The starting design was a three-helix minibinder set against DnaD, a DNA replication protein from Bacillaceae.

Target sequence: MAKKTMIRTDVWNDSEGVMMTPEDKLFYIYLLTNPNTNHIGIYQITRKQMAFELNYSIDTVHLLMKRFIEHYKLIRYNPETRELAIKNWGKHNLYKDSKAVLDCISSELKDVEDASLIQYVSESILNQEIRGLYDSFCEQGEMF

Starting binder: SPSAADFEDLDESEELARQFSPEGRREQAFSALDLFEDFLQRNKGDDDDAVLEVGNAFLDTFAEMFRAAAAQ

A model of the two together, with the target as the first chain:
């Protein structure tokens, strides 16, 4: 267990004034803490796995995903690559820039198939060295 | 109700099964969410290391719940 998820105390403001229900809040916590999470906030996961782990119907997961993508605008999901990206991941998690952290982030960014998701998460990263690292992978992904 | 001879302890077994069922886990998750919300509200805007460490403990609890569900 190397990864430790962090969260700022104003996390519910991530929805920018749109009120979340308790079910929405639990789903957001699930996206931030499930077994597939990593250090970069972009990871592969299926709606079937979400339904199984939350004990929801697949239809409920589809509705939650749609709400988070379209209404709250807190995530993006590429159904072809099955990659989920969390808009505000960097705000909550990415402020240390030690060599070990940067090496871990670089290793995980190499595996991202949809480079547009890297750009999406990069916009919330406050640490300039980490943000620069994300941006460099957006340029390399475009060349492939 | 079932026959008395074979099922005298069934109610206790059913209660234990509900505690560890997917529905019971979800109820526990919402109960943990209520406590987490109270913590966040009391500490809103205060992100010093001690506050973040308590918040991390809440997140670890959620992560363990979801990891346990994934292992079933």
């Amino acid at each position: 267990m190397a990864k430790k998820t962090m969260i700022r105390t104003d996390v519910w403001n991530d929805s920018e004034g749109v009120m979340m229900t308790p079910e929405d809040k639990l789903f957001y916590i699930y996206l931030l803490t499930n077994p597939n999470t990593n250090h970069i906030g972009i990871y592969q996961i299926t709606r079937k796995q979400m339904a199984f782990e939350l004990n929801y119907s697949i239809d409920t997961v589809h509705l939650l995903m749609k709400r988070f993508i379209e209404h709250y605008k807190l995530i993006r999901y590429n159904p072809e690559t099955r990659e989920l990206a969390i808009k505000n991941w960097g705000k909550h998690n990415l402020y240390k820039d030690s060599k070990a952290v940067l090496d871990c982030i670089s290793s995980e960014l190499k595996d991202v198939e949809d480079a547009s998701l890297i750009q999406y998460v990069s916009e919330s990263i406050l640490n300039q060295e980490i943000r620069g690292l994300y941006d460099s992978f957006c340029e390399q992904g475009e060349m492939f | 109700s079932p026959s008395a001879a074979d099922f005298e302890d069934l109610d206790e077994s059913e209660e234990l099964a509900r505690q560890f069922s997917p529905e019971g886990r979800r109820e526990q998750a919402f109960s943990a969410l209520d406590l987490f919300e109270d913590f966040l509200q009391r500490n809103k805007g205060d992100d010093d290391d001690a506050v973040l460490e308590v918040g991390n403990a809440f997140l670890d609890t959620f992560a363990e719940m979801f990891r346990a569900a994934a292992a079933q």

All structures and changes in binding described here were computed, and none was checked by experiment.

The binder met the target through helices 2 and 3. On helix 2, Phe30, Leu33, Phe36 and Leu40 covered a largely hydrophobic surface around target Trp12, Pro22, Leu26 and Ile29. On helix 3, Leu59, Phe62 and Phe66 extended that cover to target Met6, Ile7, Tyr30 and Leu54. Polar contacts came from binder Arg26 and Glu37, and from the loop between these helices, which met target Arg8 and Thr9.

Each round made replacements in the best design so far, called the template.

## Round 1: E37D+G55A

Binder Glu37 hydrogen-bonded to target Trp12 and formed a salt bridge with Lys25, while Gly55 in helix 3 had no steady target contact. When E37D+G55A was applied, binding was predicted to strengthen, and the variant became the template.

Asp37 kept both interactions on a shorter side chain. Binder Phe36, Lys44 and Asp46 gained contacts with target Ile7, Asn13 and Thr9, respectively, while Asn56 left target Lys4. Ala55 had no steady partner but may have stabilized its helix, so neither replacement could take sole credit.

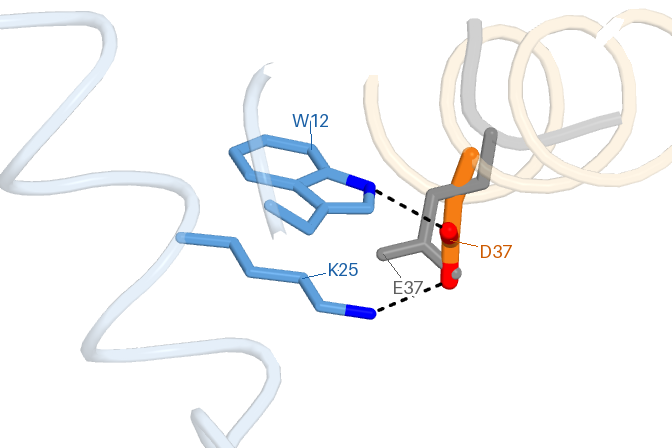
E37D beside target Trp12 and Lys25, with the old side chain gray, the new one orange and target residues blue. These views use one predicted model apiece and draw its polar contacts as dashes; only those that persist from model to model count as bonds in the text.

## Round 2: E53D+L59P

In helix 3, binder Glu53 had no lasting target contact, whereas Leu59 nestled against target Thr5, Met6, Ile7 and Thr33. Carrying E53D+L59P, the binder was greatly impaired in predicted binding.

It could no longer be placed reliably on the target. Proline lacks the backbone NH that a helix needs, so L59P probably distorted helix 3 besides removing a well-packed leucine.

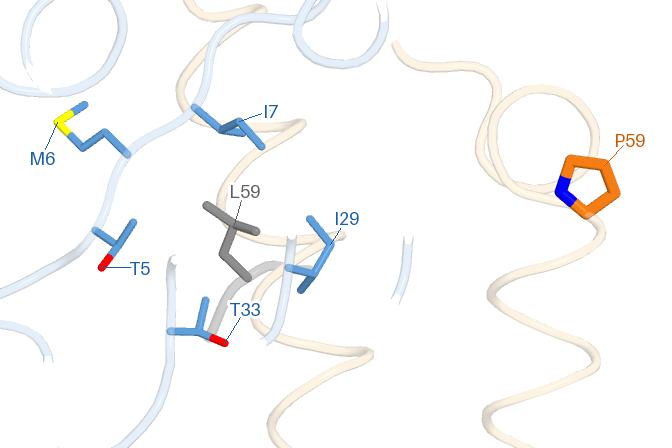
L59P, overlaid on the template's pose, near target Met6, Ile7 and Thr33.

## Round 3: A29Y+L59P

Binder Ala29, in helix 2, touched target Leu26 and was replaced along with Leu59. If A29Y+L59P was introduced, binding was expected to weaken sharply.

No dependable arrangement of the complex emerged. The recurring proline was the likely cause, leaving the tyrosine's own effect unknown.

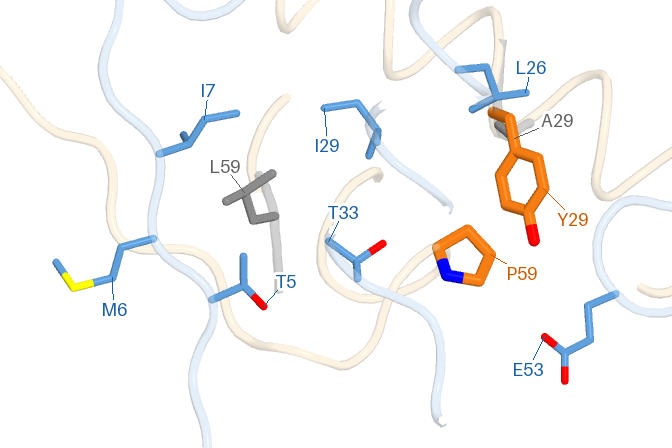
A29Y+L59P, overlaid on the template's pose, near target Met6, Ile7, Leu26 and Glu53.

## Round 4: R26L+L59P

Binder Arg26, in helix 2, hydrogen-bonded to the backbone of target Asn55 and leaned on Tyr56. With R26L+L59P on the binder, predicted affinity fell far below the template's.

The binder's position was again uncertain. Leucine cannot make arginine's side-chain hydrogen bond, but a third large loss with L59P pointed mainly to the proline.

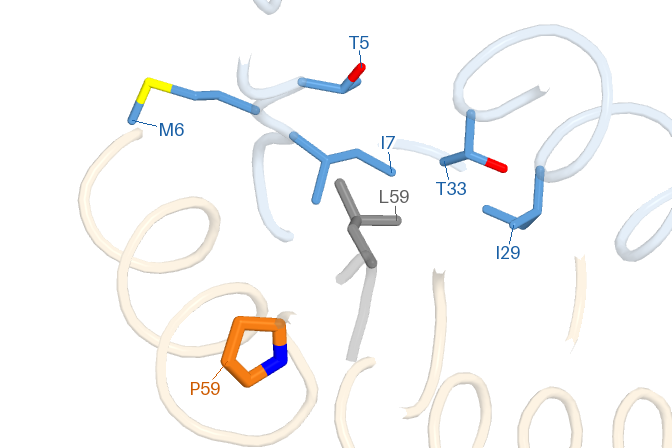
L59P in the template's pose, among target Thr5, Met6, Ile7, Ile29 and Thr33.

## Round 5: R26Q+Q41E

Binder Arg26, the partner of target Asn55 and Tyr56, was replaced together with Gln41, a helix 2 residue that only grazed target Lys25. The computed effect of R26Q+Q41E on affinity was strongly detrimental.

No convincing complex was found. Glutamine may have lacked arginine's reach, and both replacements made an already acidic binder more negative.

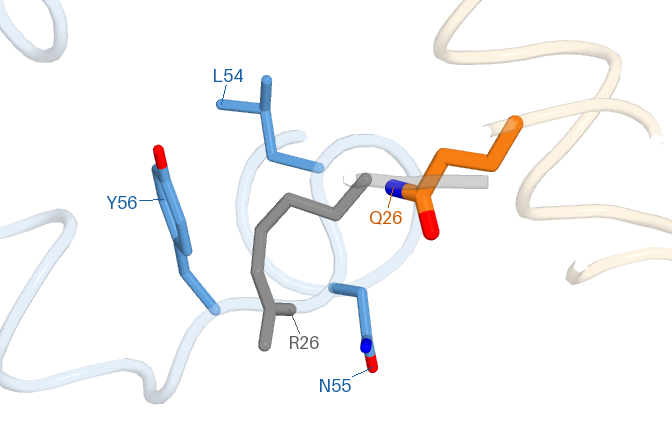
R26Q, overlaid on the template's pose, near target Leu54, Asn55 and Tyr56.

## Round 6: L33K+D47E

Binder Leu33 sat among target Trp12, Pro22, Lys25 and Leu26, while Asp47 in the binder's loop paired with target Arg8 and hydrogen-bonded to Thr9. With L33K+D47E present, the binder's modelled hold loosened greatly.

Its placement was unresolved. Burying lysine's charge in a hydrophobic site was probably costly, though the longer glutamate may also have upset the loop.

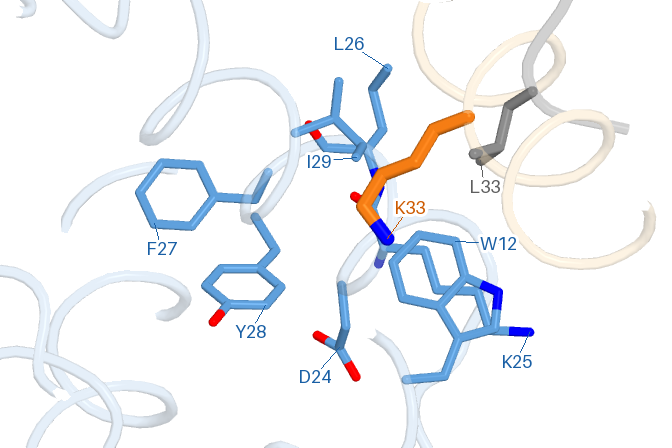
L33K, overlaid on the template's pose, near target Trp12, Lys25 and Leu26.

## Round 7: D60A+F62L

In helix 3, binder Asp60 had no steady target partner, and Phe62 rested on target Leu26 and Ile29. When D60A+F62L was applied, binding was predicted to weaken greatly.

Leu62 touched the same residues, but binder Ala29 lost target Leu26, and Leu59 lost target Thr5. Binder Arg26 traded its bond to target Asn55 for interactions with Glu23 and Tyr56, and Phe36 gained target Trp12. The smaller leucine may have let the helices shift, although a role for D60A could not be excluded.

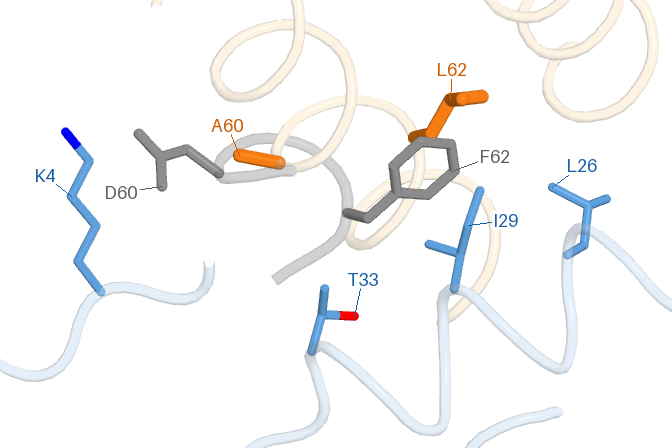
D60A+F62L with target Lys4, Leu26, Ile29 and Thr33.

## Round 8: F36Y+L52P

Binder Phe36 lay against target Ile7 and Ile29, and Leu52 in helix 3 merely brushed target Ile7, Arg8 and Thr9. Carrying F36Y+L52P, the binder was predicted to bind far less well than the template.

The new contacts could not be assigned with confidence. Another proline in helix 3 was the likelier culprit, though the tyrosine was not tested alone.

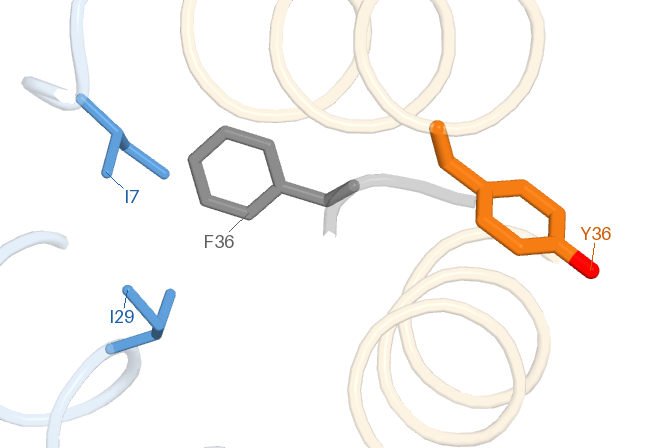
F36Y beside target Ile7 and Ile29.

## Round 9: R26L+L59W

Binder Arg26 still engaged target Asn55 and Tyr56, and Leu59 filled the site around target Met6, Ile7 and Thr33. If R26L+L59W was introduced, binding was expected to become much weaker.

No binding mode could be trusted. Tryptophan may have been too bulky for the leucine's site, but losing Arg26 was an equally plausible cause.

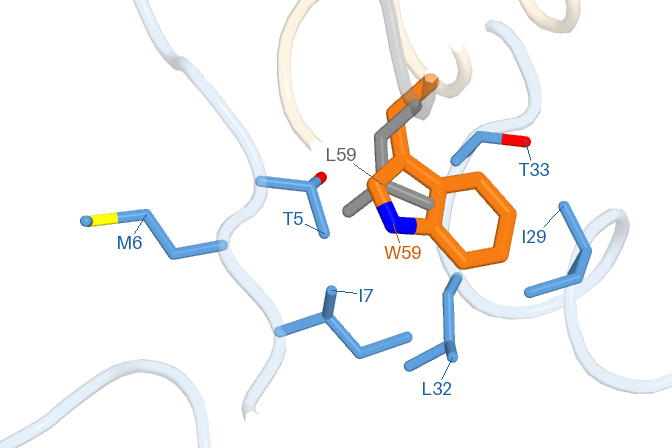
L59W, overlaid on the template's pose, near target Ile7, Ile29, Leu32 and Thr33.

## Round 10: K44H+N56Q

Lys44 in the binder's loop hydrogen-bonded to target Asn13, and Asn56 in helix 3 touched target Met6. With K44H+N56Q on the binder, computed affinity dropped steeply.

The complex was poorly defined, and the modest contacts at stake did not explain so large a loss.

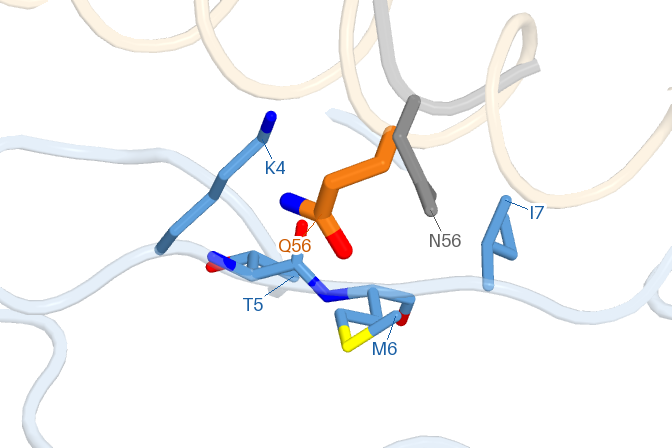
N56Q, overlaid on the template's pose, near target Lys4, Thr5, Met6 and Ile7.

## Round 11: D37A+A69E

Binder Asp37 linked target Trp12 and Lys25, and Ala69 in helix 3 touched target Glu53. The predicted effect of D37A+A69E on affinity was severely detrimental.

The binder had no reliable position. Alanine could supply neither the hydrogen bond nor the salt bridge, and the new glutamate may have repelled target Glu53. Either could account for the result.

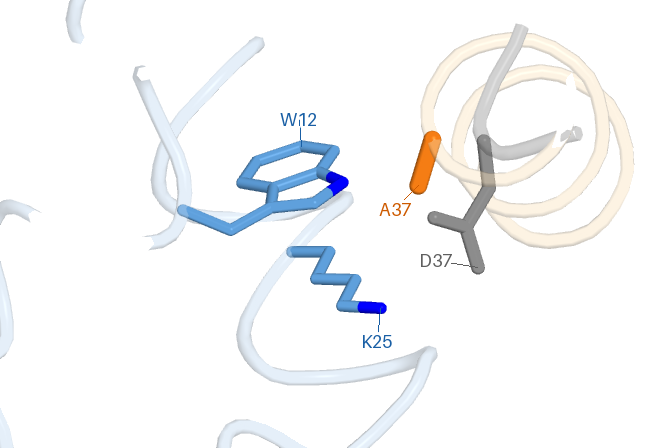
D37A, overlaid on the template's pose, near target Trp12 and Lys25.

## Round 12: F30L+N56W

Binder Phe30 covered target Pro22, Glu23 and Leu26, while Asn56 lay against target Met6. With F30L+N56W present, the binder's hold was expected to loosen drastically.

No clear docking geometry remained. Leucine may have covered too little surface, or tryptophan may have crowded the target's loop around Met6.

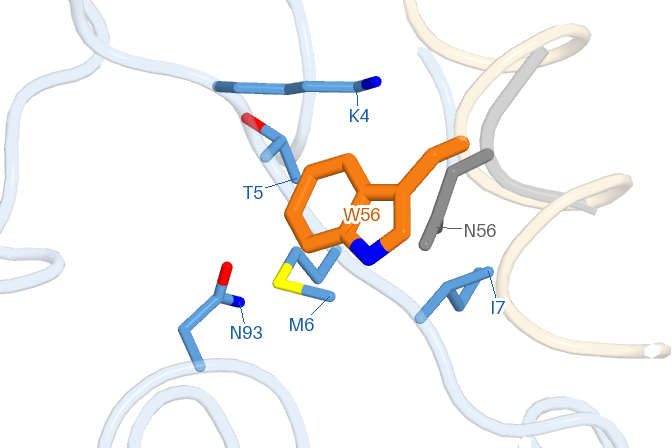
N56W, overlaid on the template's pose, near target Lys4, Met6, Ile7 and Asn93.

## Round 13: S13A+A29Y

Binder Ser13, in helix 1, had no steady target contact, and Ala29 touched only target Leu26. When S13A+A29Y was applied, binding was predicted to strengthen, and this variant became the template.

Tyr29 kept the contact with target Leu26, reached Leu54 and hydrogen-bonded to the backbone of target Glu53. Its ring and hydroxyl apparently suited a hydrophobic patch with a polar edge, outweighing the contacts lost between binder Lys44 and target Asn13 and between binder Phe62 and target Leu26. Ala13 stayed off the interface but may have helped by favoring a helix. The result also supported blaming the proline in round 3.

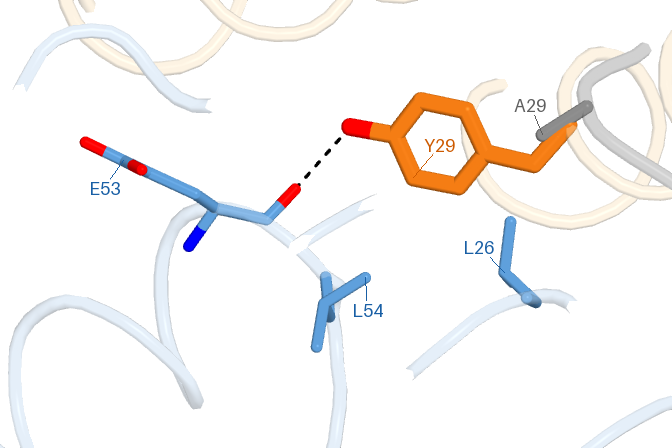
A29Y beside target Leu26, Glu53 and Leu54.

## Round 14: L33W+A69K

Binder Leu33 was surrounded by target Trp12, Pro22, Lys25 and Leu26, and Ala69 faced target Glu53. Carrying L33W+A69K, the binder was heavily impaired in modelled binding relative to the new template.

It could not be positioned with confidence. Lysine might in principle have paired with target Glu53, so overfilling by tryptophan seemed the likelier explanation.

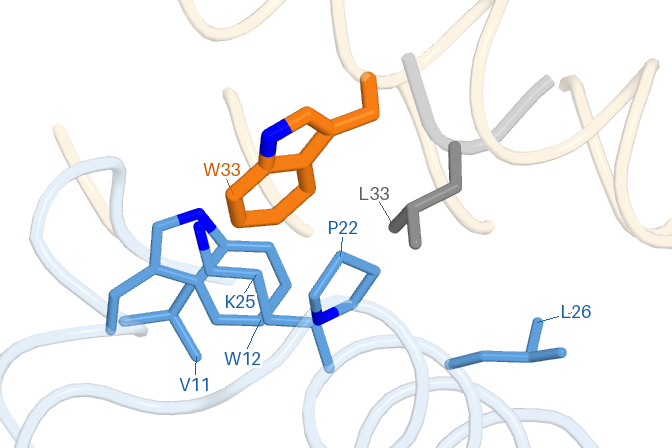
L33W, overlaid on the template's pose, near target Trp12, Pro22, Lys25 and Leu26.

## Round 15: D47W+F66T

Binder Asp47 formed a salt bridge with target Arg8, and Phe66 pressed against target Tyr30 and Leu54. If D47W+F66T was introduced, binding was expected to weaken, so the template stood.

The binder sat differently, with Trp47 against target Trp12 and Lys25, and Thr66 hydrogen-bonded to the backbone of target Thr33. These contacts apparently did not make up for the lost charge pair and aromatic packing.

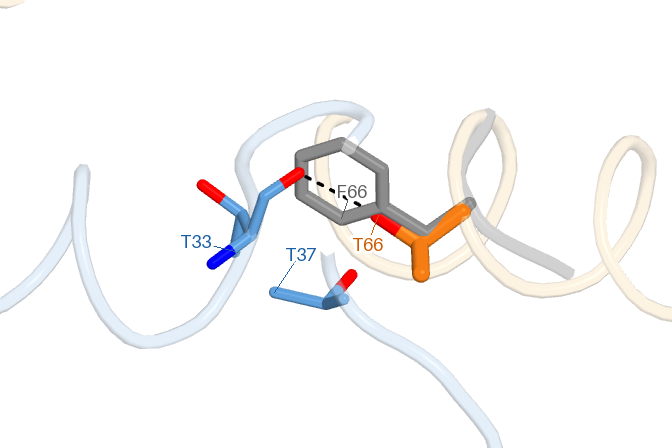
F66T near target Thr33 and Thr37, with the template overlaid on the variant's pose.

## Round 16: F36Y+D46L

Binder Phe36 touched target Ile7 and Ile29, and Asp46 in the loop hydrogen-bonded through its backbone to target Thr9. With F36Y+D46L on the binder, predicted affinity roughly matched that of the template, which was retained.

Tyr36 kept target Ile29 and exchanged Ile7 for Trp12. Leu46 preserved the backbone bond, which did not depend on aspartate's side chain. Binder Glu53 gained a salt bridge with target Lys4, while Leu59 lost target Met6. The tolerance of tyrosine here suggested that proline had driven the loss in round 8.

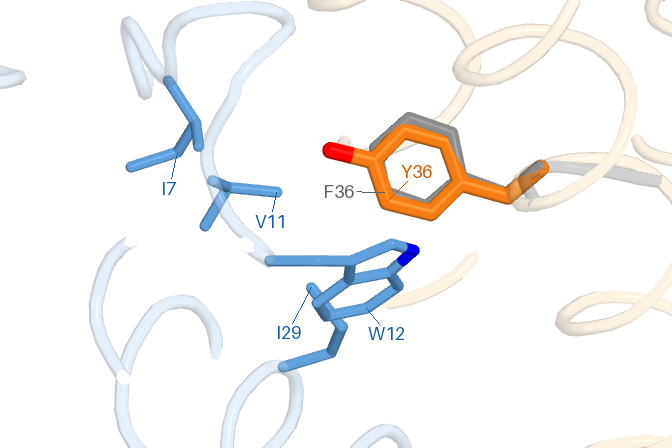
F36Y beside target Ile7, Val11, Trp12 and Ile29.

## What this target wants

The best design carried E37D+G55A from round 1 and S13A+A29Y from round 13. Its interface was confidently modelled, and it was predicted to bind far better than the starting design.

Final binder: SPSAADFEDLDEAEELARQFSPEGRREQYFSALDLFDDFLQRNKGDDDDAVLEVANAFLDTFAEMFRAAAAQ

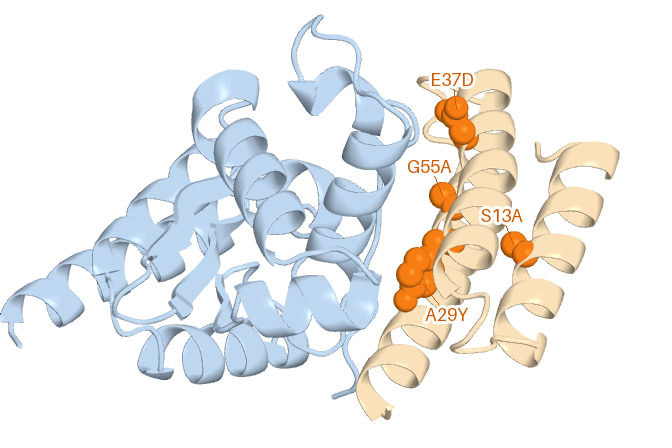
The whole final complex, with the target pale blue, the binder pale orange and side chains that differ from the start as orange spheres.

Because replacements came in pairs, the preferences of single positions remained inferences. The predictions favored a closely fitted hydrophobic center on the binder: leucines at 33 and 59, phenylalanines at 30, 62 and 66, and phenylalanine or tyrosine at 36. Around it, they favored Tyr29 reaching target Glu53 and Leu54, Arg26 against target Asn55 and Tyr56, a short acidic side chain at 37 for target Trp12 and Lys25, and Asp47 for target Arg8. The binder's loop held target Thr9 through its backbone, leaving some freedom at position 46.

The predictions disfavored variants that put proline in helix 3, placed charge at 33 or extra bulk at 33 or 59, shrank the interface phenylalanines, or removed the charged anchors at 26, 37 and 47.